# A minibinder against an HxlR-type helix-turn-helix protein

Our target was a bacterial protein containing an HxlR-type helix-turn-helix domain. The site combined a largely hydrophobic helical surface, edged by charged residues, with a neighboring loop.

Target sequence: MKRMDIKSHCPINFTLEVVGDPWSLLILRDIAFFEKNTFKDFLESSERITTNILTNRLFMLEKNGILTKEPHPTDLRSSLYTLTKKGHGLIPLLIAMVKWGTKHDPHSTGHAYKNSFQEFKKNQAC

Starting binder, 65 residues: DLYLETYLAAKSFARLVRRKGLKPSKRFMDLAYRALFVDYDSDDKAMRAVSDLFDYMRDWIRRHQ

Co-folded model of the target and the binder:
Amino acid sequence: MKRMDIKSHCPINFTLEVVGDPWSLLILRDIAFFEKNTFKDFLESSERITTNILTNRLFMLEKNGILTKEPHPTDLRSSLYTLTKKGHGLIPLLIAMVKWGTKHDPHSTGHAYKNSFQEFKKNQAC
Amino acid sequence: DLYLETYLAAKSFARLVRRKGLKPSKRFMDLAYRALFVDYDSDDKAMRAVSDLFDYMRDWIRRHQ
Repeated sequence: MKRMDIKSHCPINFTLEVVGDPWSLLILRDIAFFEKNTFKDFLESSERITTNILTNRLFMLEKNGILTKEPHPTDLRSSLYTLTKKGHGLIPLLIAMVKWGTKHDPHSTGHAYKNSFQEFKKNQAC
Repeated sequence: DLYLETYLAAKSFARLVRRKGLKPSKRFMDLAYRALFVDYDSDDKAMRAVSDLFDYMRDWIRRHQ
């Protein structure tokens, strides 16, 4: 009998168990603010996630109900990843992270969020 | 949550603009940035930023019906 143990039911810890790795929130950032929604799009992030890590993170995010995967309407070799209702609930957290990081990192690229809601560009990055 | 509602409204608005064959203006993107991503020292300033964004979107929709 397999049991899914977490360290505690503290809401902070529960959230860390779902998105506390170095990559999950960056994928969600890309979907939410930079119009990225394919595997190829996520590989082009500034942080240079590897294919093996990206595959695992997308699987876990789907398994945890944060995003869904659907066939791409015009490119049958790829899938579109979109946020679920549960996944949208993480957007205020991402916004708070942007504000905090922009305030405290003197080298912050927080200005990139002025381009949120544009159509995707290959060079668009946070 | 006001930020989630603001985000969803801005996202939906950007889609509407693109459906009409246009692209979201720089003014819209500046207002959305100020409403969502700028840290303010008072609730009044934060609420003004949100209000300005919604005023812009409402006026845009009225002008493009």

The binder's first helix lay against target Ala32, Phe33, Ile91 and Pro92, its second reached Ile95, Val98 and Tyr113, and both met the target's loop residue Phe117. No binding was measured; every structure and outcome here was computed. Each design mutated the current lead, initially the starting binder, and was compared with it.

## Y3F and D39E

Were the binder to take on Y3F and D39E, the predicted result would be a loss of binding. Phe3 lacked the hydroxyl that had hydrogen-bonded to target Lys99. Asp39, in a binder loop, had rested against that same lysine, whereas Glu39 only grazed target Lys103. Either loss could have mattered.

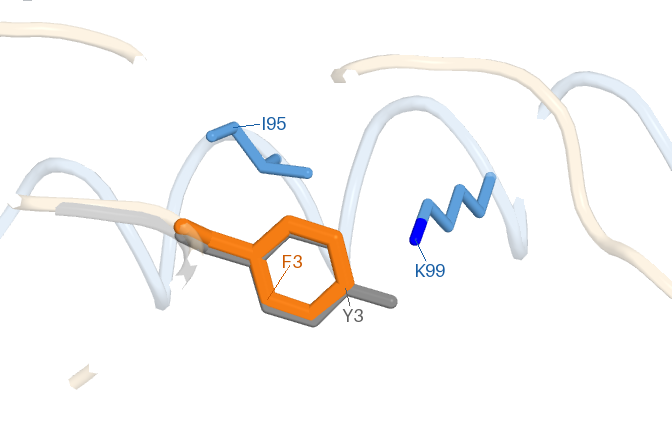
Y3F beside target Ile95 and Lys99, with the old side chain gray, the new one orange and target residues blue. Throughout, dashed lines are the polar contacts of just the one model drawn; the description keeps to bonds found in a majority of the models.

## Y33N and L36I

Edited by Y33N and L36I, the binder was predicted to bind far less strongly. In the second helix, small, polar Asn33 kept target Lys114 but lost Tyr113. Ile36 retained target Phe117 and added Ile95, while binder Tyr3 lost its hydrogen bond.

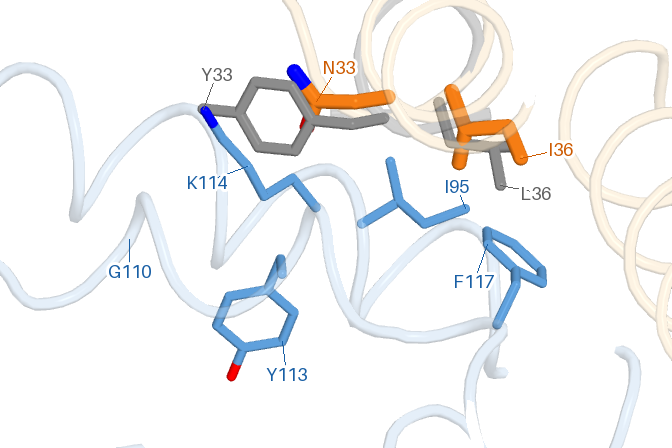
L36I and Y33N near target Ile95, Tyr113, Lys114 and Phe117.

## D1S and M29N

With D1S and M29N, modelled binding held steady, and the lead stayed. The terminal residue's contact with target Pro92 faded, as did that of position 29, in the second helix, with target Gln118. Neither original contact seemed essential.

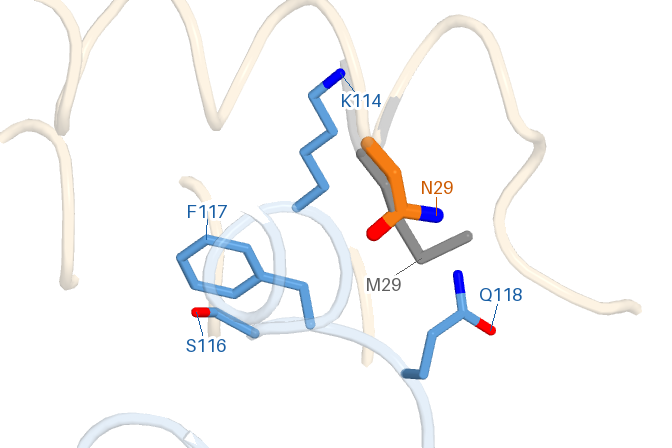
M29N beside target Lys114, Phe117 and Gln118.

## Y33N and V38T

There was reason to expect that Y33N and V38T made binding much weaker. Binder loop position 38 merely brushed target Lys99 either way, but Asn33 again lost target Tyr113. That repetition suggested the aromatic ring mattered, although Y33N was never tested alone.

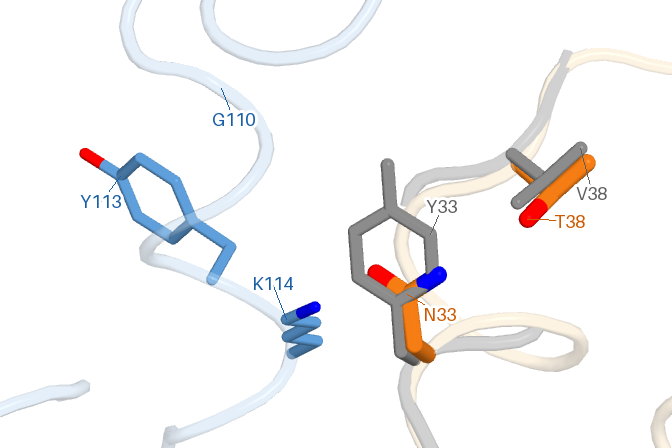
Y33N and V38T, with target Gly110, Tyr113 and Lys114.

## F28L and F37L

What F28L and F37L produced in the model was far weaker binding, with no reliable placement of the binder. In the second helix, Phe28 had touched target Phe117, and Phe37 had nestled among target Phe33, Ile95, Val98 and Tyr113. Leucine may have been too small to fill that hollow.

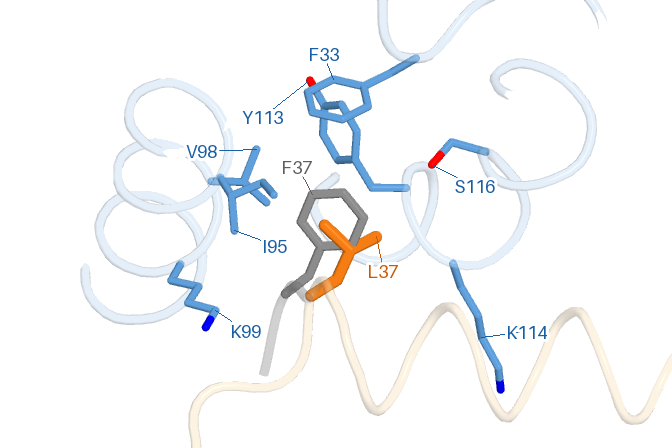
F37L among target Phe33, Ile95, Val98 and Tyr113.

## L4F and D39I

Scoring L4F and D39I suggested much poorer predicted binding, and the binder's position became uncertain. Leu4, in the first helix, had fitted against target His88, Ile91 and Pro92, where a ring might have been too bulky. Ile39 also removed a negative charge beside target Lys99.

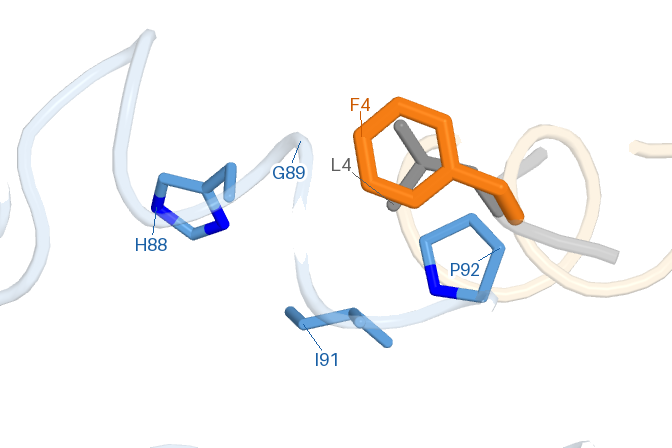
L4F beside target His88, Ile91 and Pro92.

## Y3H and R18W

Were the binder to adopt Y3H and R18W, predicted binding would be about the same, so neither was kept. His3 preserved the hydrogen bond to target Lys99 and leaned on Ile95. Further along the first helix, Trp18 traded arginine's hydrogen bond to the target Phe117 backbone for broader packing on Gln118, Glu119 and Phe120.

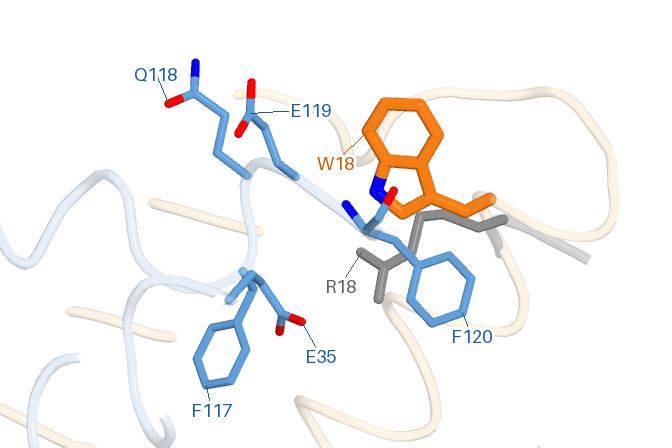
R18W near target Phe117, Gln118, Glu119 and Phe120.

## L8G and D39E

Given L8G and D39E, the binder was expected to bind much less strongly, and no dependable arrangement emerged. Leu8 had hardly reached target His88, but glycine could have destabilized the first helix. Glu39 had earlier left the binder docked, making glycine the likelier culprit.

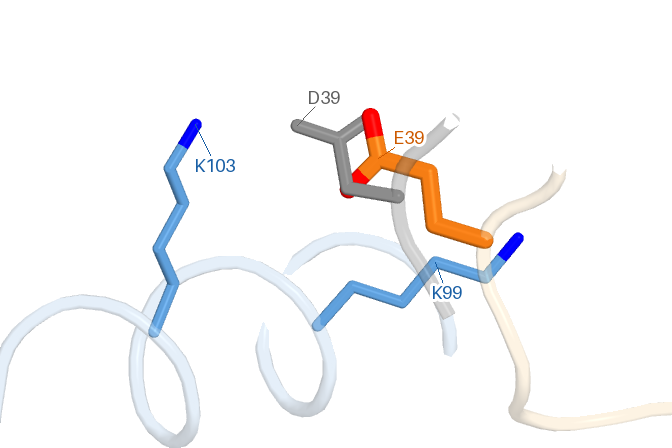
D39E near target Lys99 and Lys103.

## L36M and D39I

With L36M and D39I, computed binding deteriorated sharply. Met36 still met target Phe117, Ile39 lay against target Lys99 and Lys103, and binder Tyr3 gained packing on Lys99. The contacts did not explain the decline, though isoleucine offered those lysines no polar partner.

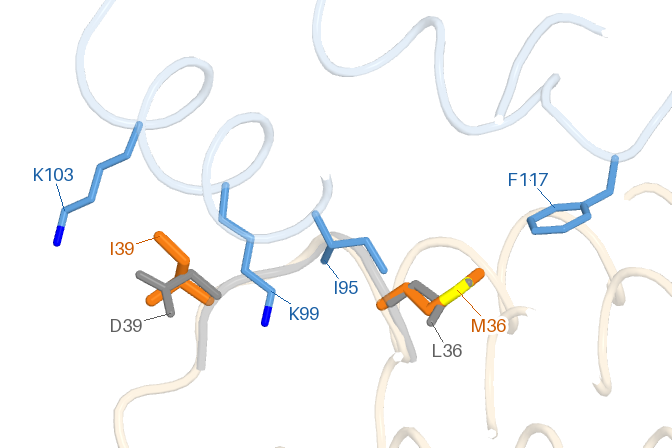
L36M and D39I near target Ile95, Lys99, Lys103 and Phe117.

## Y3A and Y7R

We could expect Y3A and Y7R to make binding far weaker, and the complex could not be modelled with confidence. Alanine removed the hydrogen-bonding group at position 3. Tyr7, in the first helix, had bonded to the target Ala32 backbone and packed against Phe33, Ile91 and Phe117, greasy surroundings that probably suited arginine poorly.

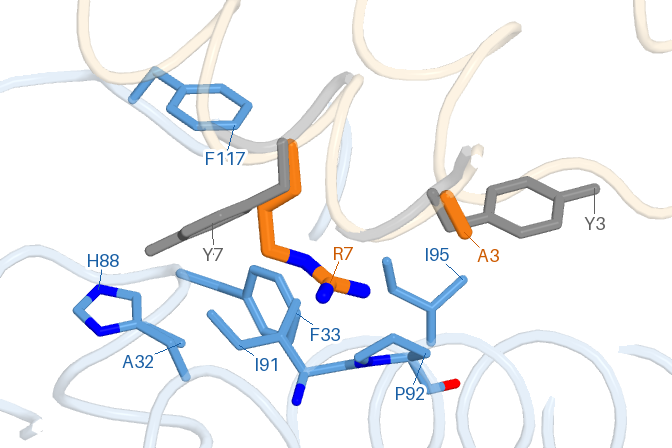
Y7R and Y3A laid onto the earlier design's pose, near target Ala32, Phe33, Ile91, Ile95 and Phe117.

## M29F and D39N

What M29F and D39N produced was tighter predicted binding, and this design became the current lead. Phe29 kept target Gln118 and reached Phe117, which binder Phe28 relinquished. Asn39 stayed against target Lys99 and added a hydrogen bond to its backbone. Either the aromatic contact or the new bond could have helped.

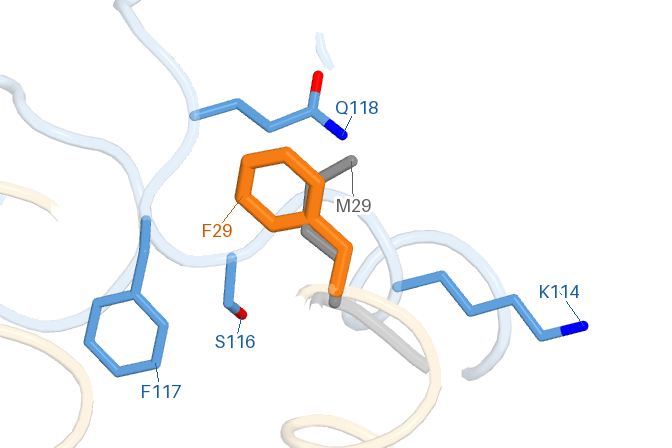
M29F beside target Lys114, Phe117 and Gln118.

## D1S and L36F

Scoring D1S and L36F pointed to much poorer predicted binding. Ser1 again loosened its touch on target Pro92. Phe36 only skimmed target Phe117, where leucine had packed, and the binder shifted. Since D1S had appeared tolerable earlier, the bulky ring was the likelier cause.

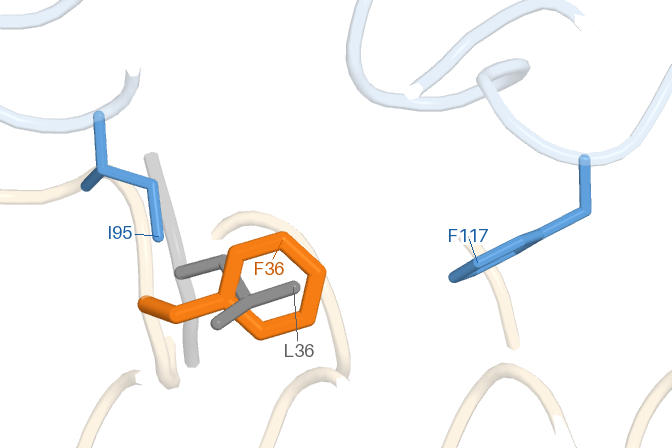
L36F beside target Ile95 and Phe117.

## A14I and A46H

Were the lead to take on A14I and A46H, the model indicated an improvement in binding, so both were carried forward. In the first helix, Ile14 packed against target Phe117, which Ala14 had scarcely reached, while binder Ala10 lost that contact. Binder Arg18 exchanged its backbone bond for a salt bridge with target Glu35; binder Tyr3 gained target Ile95, and Phe37 gained Ser116. Position 46, in the third helix, made no lasting target contact, so Ile14 was the more plausible contributor.

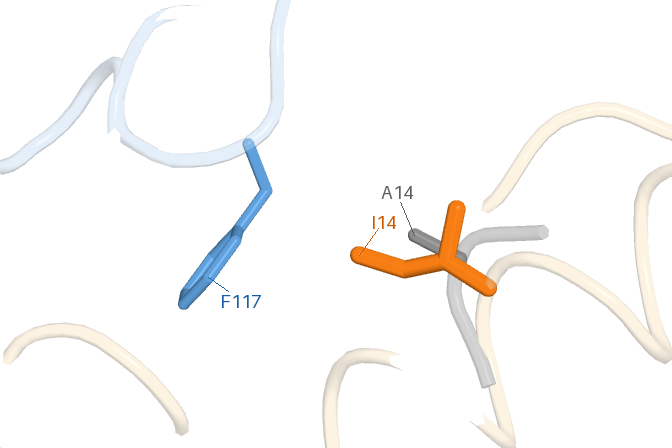
A14I beside target Phe117.

## R18H and F37Y

Edited by R18H and F37Y, the new lead was predicted to bind less strongly. Tyr37 kept its packing and added a hydrogen bond to target Ser116, but the shorter His18 lost the salt bridge to target Glu35. Binder Phe29 also left target Phe117 as Ala10 returned to it.

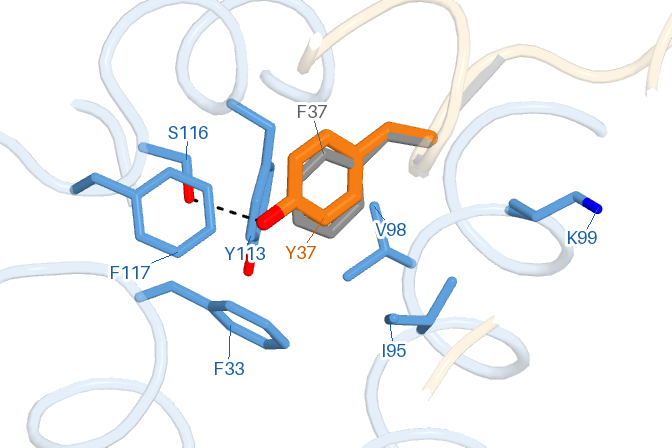
F37Y among target Phe33, Ile95, Val98, Tyr113 and Ser116.

## Y7A and K11R

With Y7A and K11R, modelled binding fell far below that of the current lead. Ala7 gave up tyrosine's hydrogen bond and nearly all its packing. One turn along, Arg11 kept target Phe117 but swapped the Glu35 salt bridge for bonds to the backbone of target Ile31 and Ala32. Those bonds apparently could not compensate.

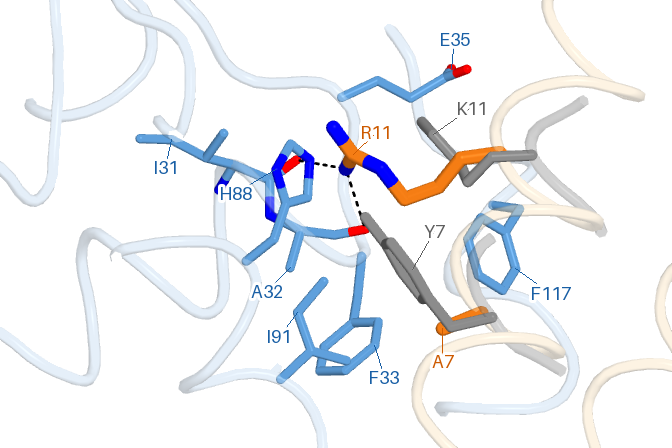
K11R and Y7A near target Ile31, Ala32, Glu35, Ile91 and Phe117.

## R18K and Y33W

There were grounds to expect that R18K and Y33W made binding weaker. Trp33 retained target Tyr113 and Lys114, but binder Phe29 slipped off target Phe117. Lys18, though positive, lost target Glu35, so arginine's reach may have mattered in this lead.

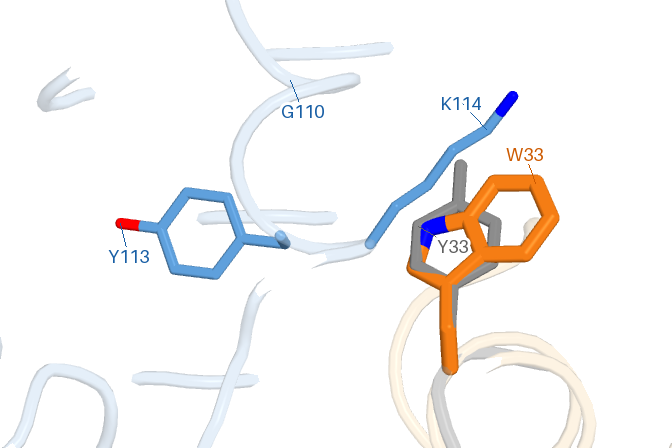
Y33W beside target Gly110, Tyr113 and Lys114.

## D1V and Y3M

What D1V and Y3M yielded was weaker computed binding. Val1 left target Pro92, Met3 could not keep the hydrogen bond to target Lys99, and both Met3 and binder Phe37 lost packing on target Ile95. The result again suggested that position 3 benefited from a polar ring.

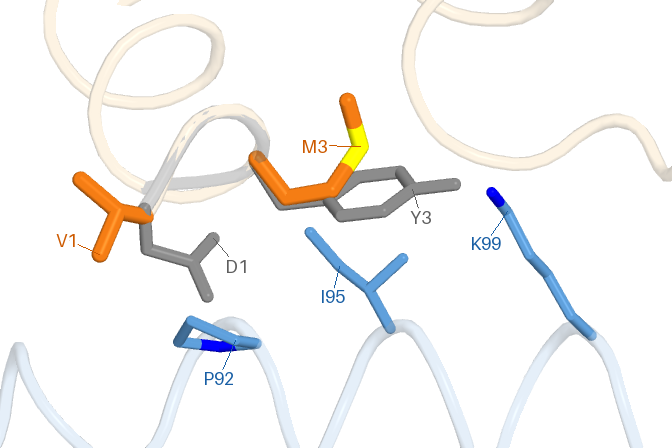
Y3M and D1V near target Pro92, Ile95 and Lys99.

## The resulting binder

The best design carried A14I, M29F, D39N and A46H. Its interface was modelled confidently, and its predicted binding was far better than the starting binder's.

Final sequence: DLYLETYLAAKSFIRLVRRKGLKPSKRFFDLAYRALFVNYDSDDKHMRAVSDLFDYMRDWIRRHQ

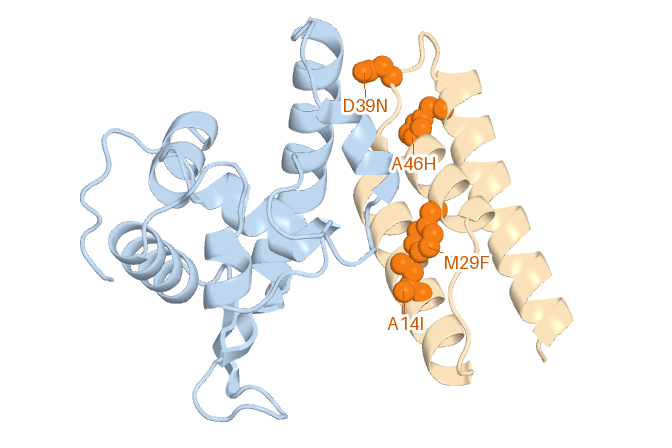
The final complex, with the target pale blue, the binder pale orange and side chains differing from the start as orange spheres.

## What this target wanted

Mutations came in pairs, so individual preferences remained inferences. The predictions favored surrounding target Phe117 with hydrophobic side chains, including binder Ile14, Phe29 and Leu36. Binder Tyr7 and Phe37 supplied rings for the hydrophobic helical surface, Leu4 fitted beside target Pro92, and Tyr33 covered target Tyr113.

Around the edge, the predictions favored specific polar partners: tyrosine or perhaps histidine at binder position 3 and asparagine at 39 for target Lys99, and binder Lys11 and Arg18 for target Glu35. They argued against shrinking the rings at binder positions 7, 33 and 37, adding bulk at 4 or 36, putting glycine at 8, or placing glutamate or isoleucine at 39.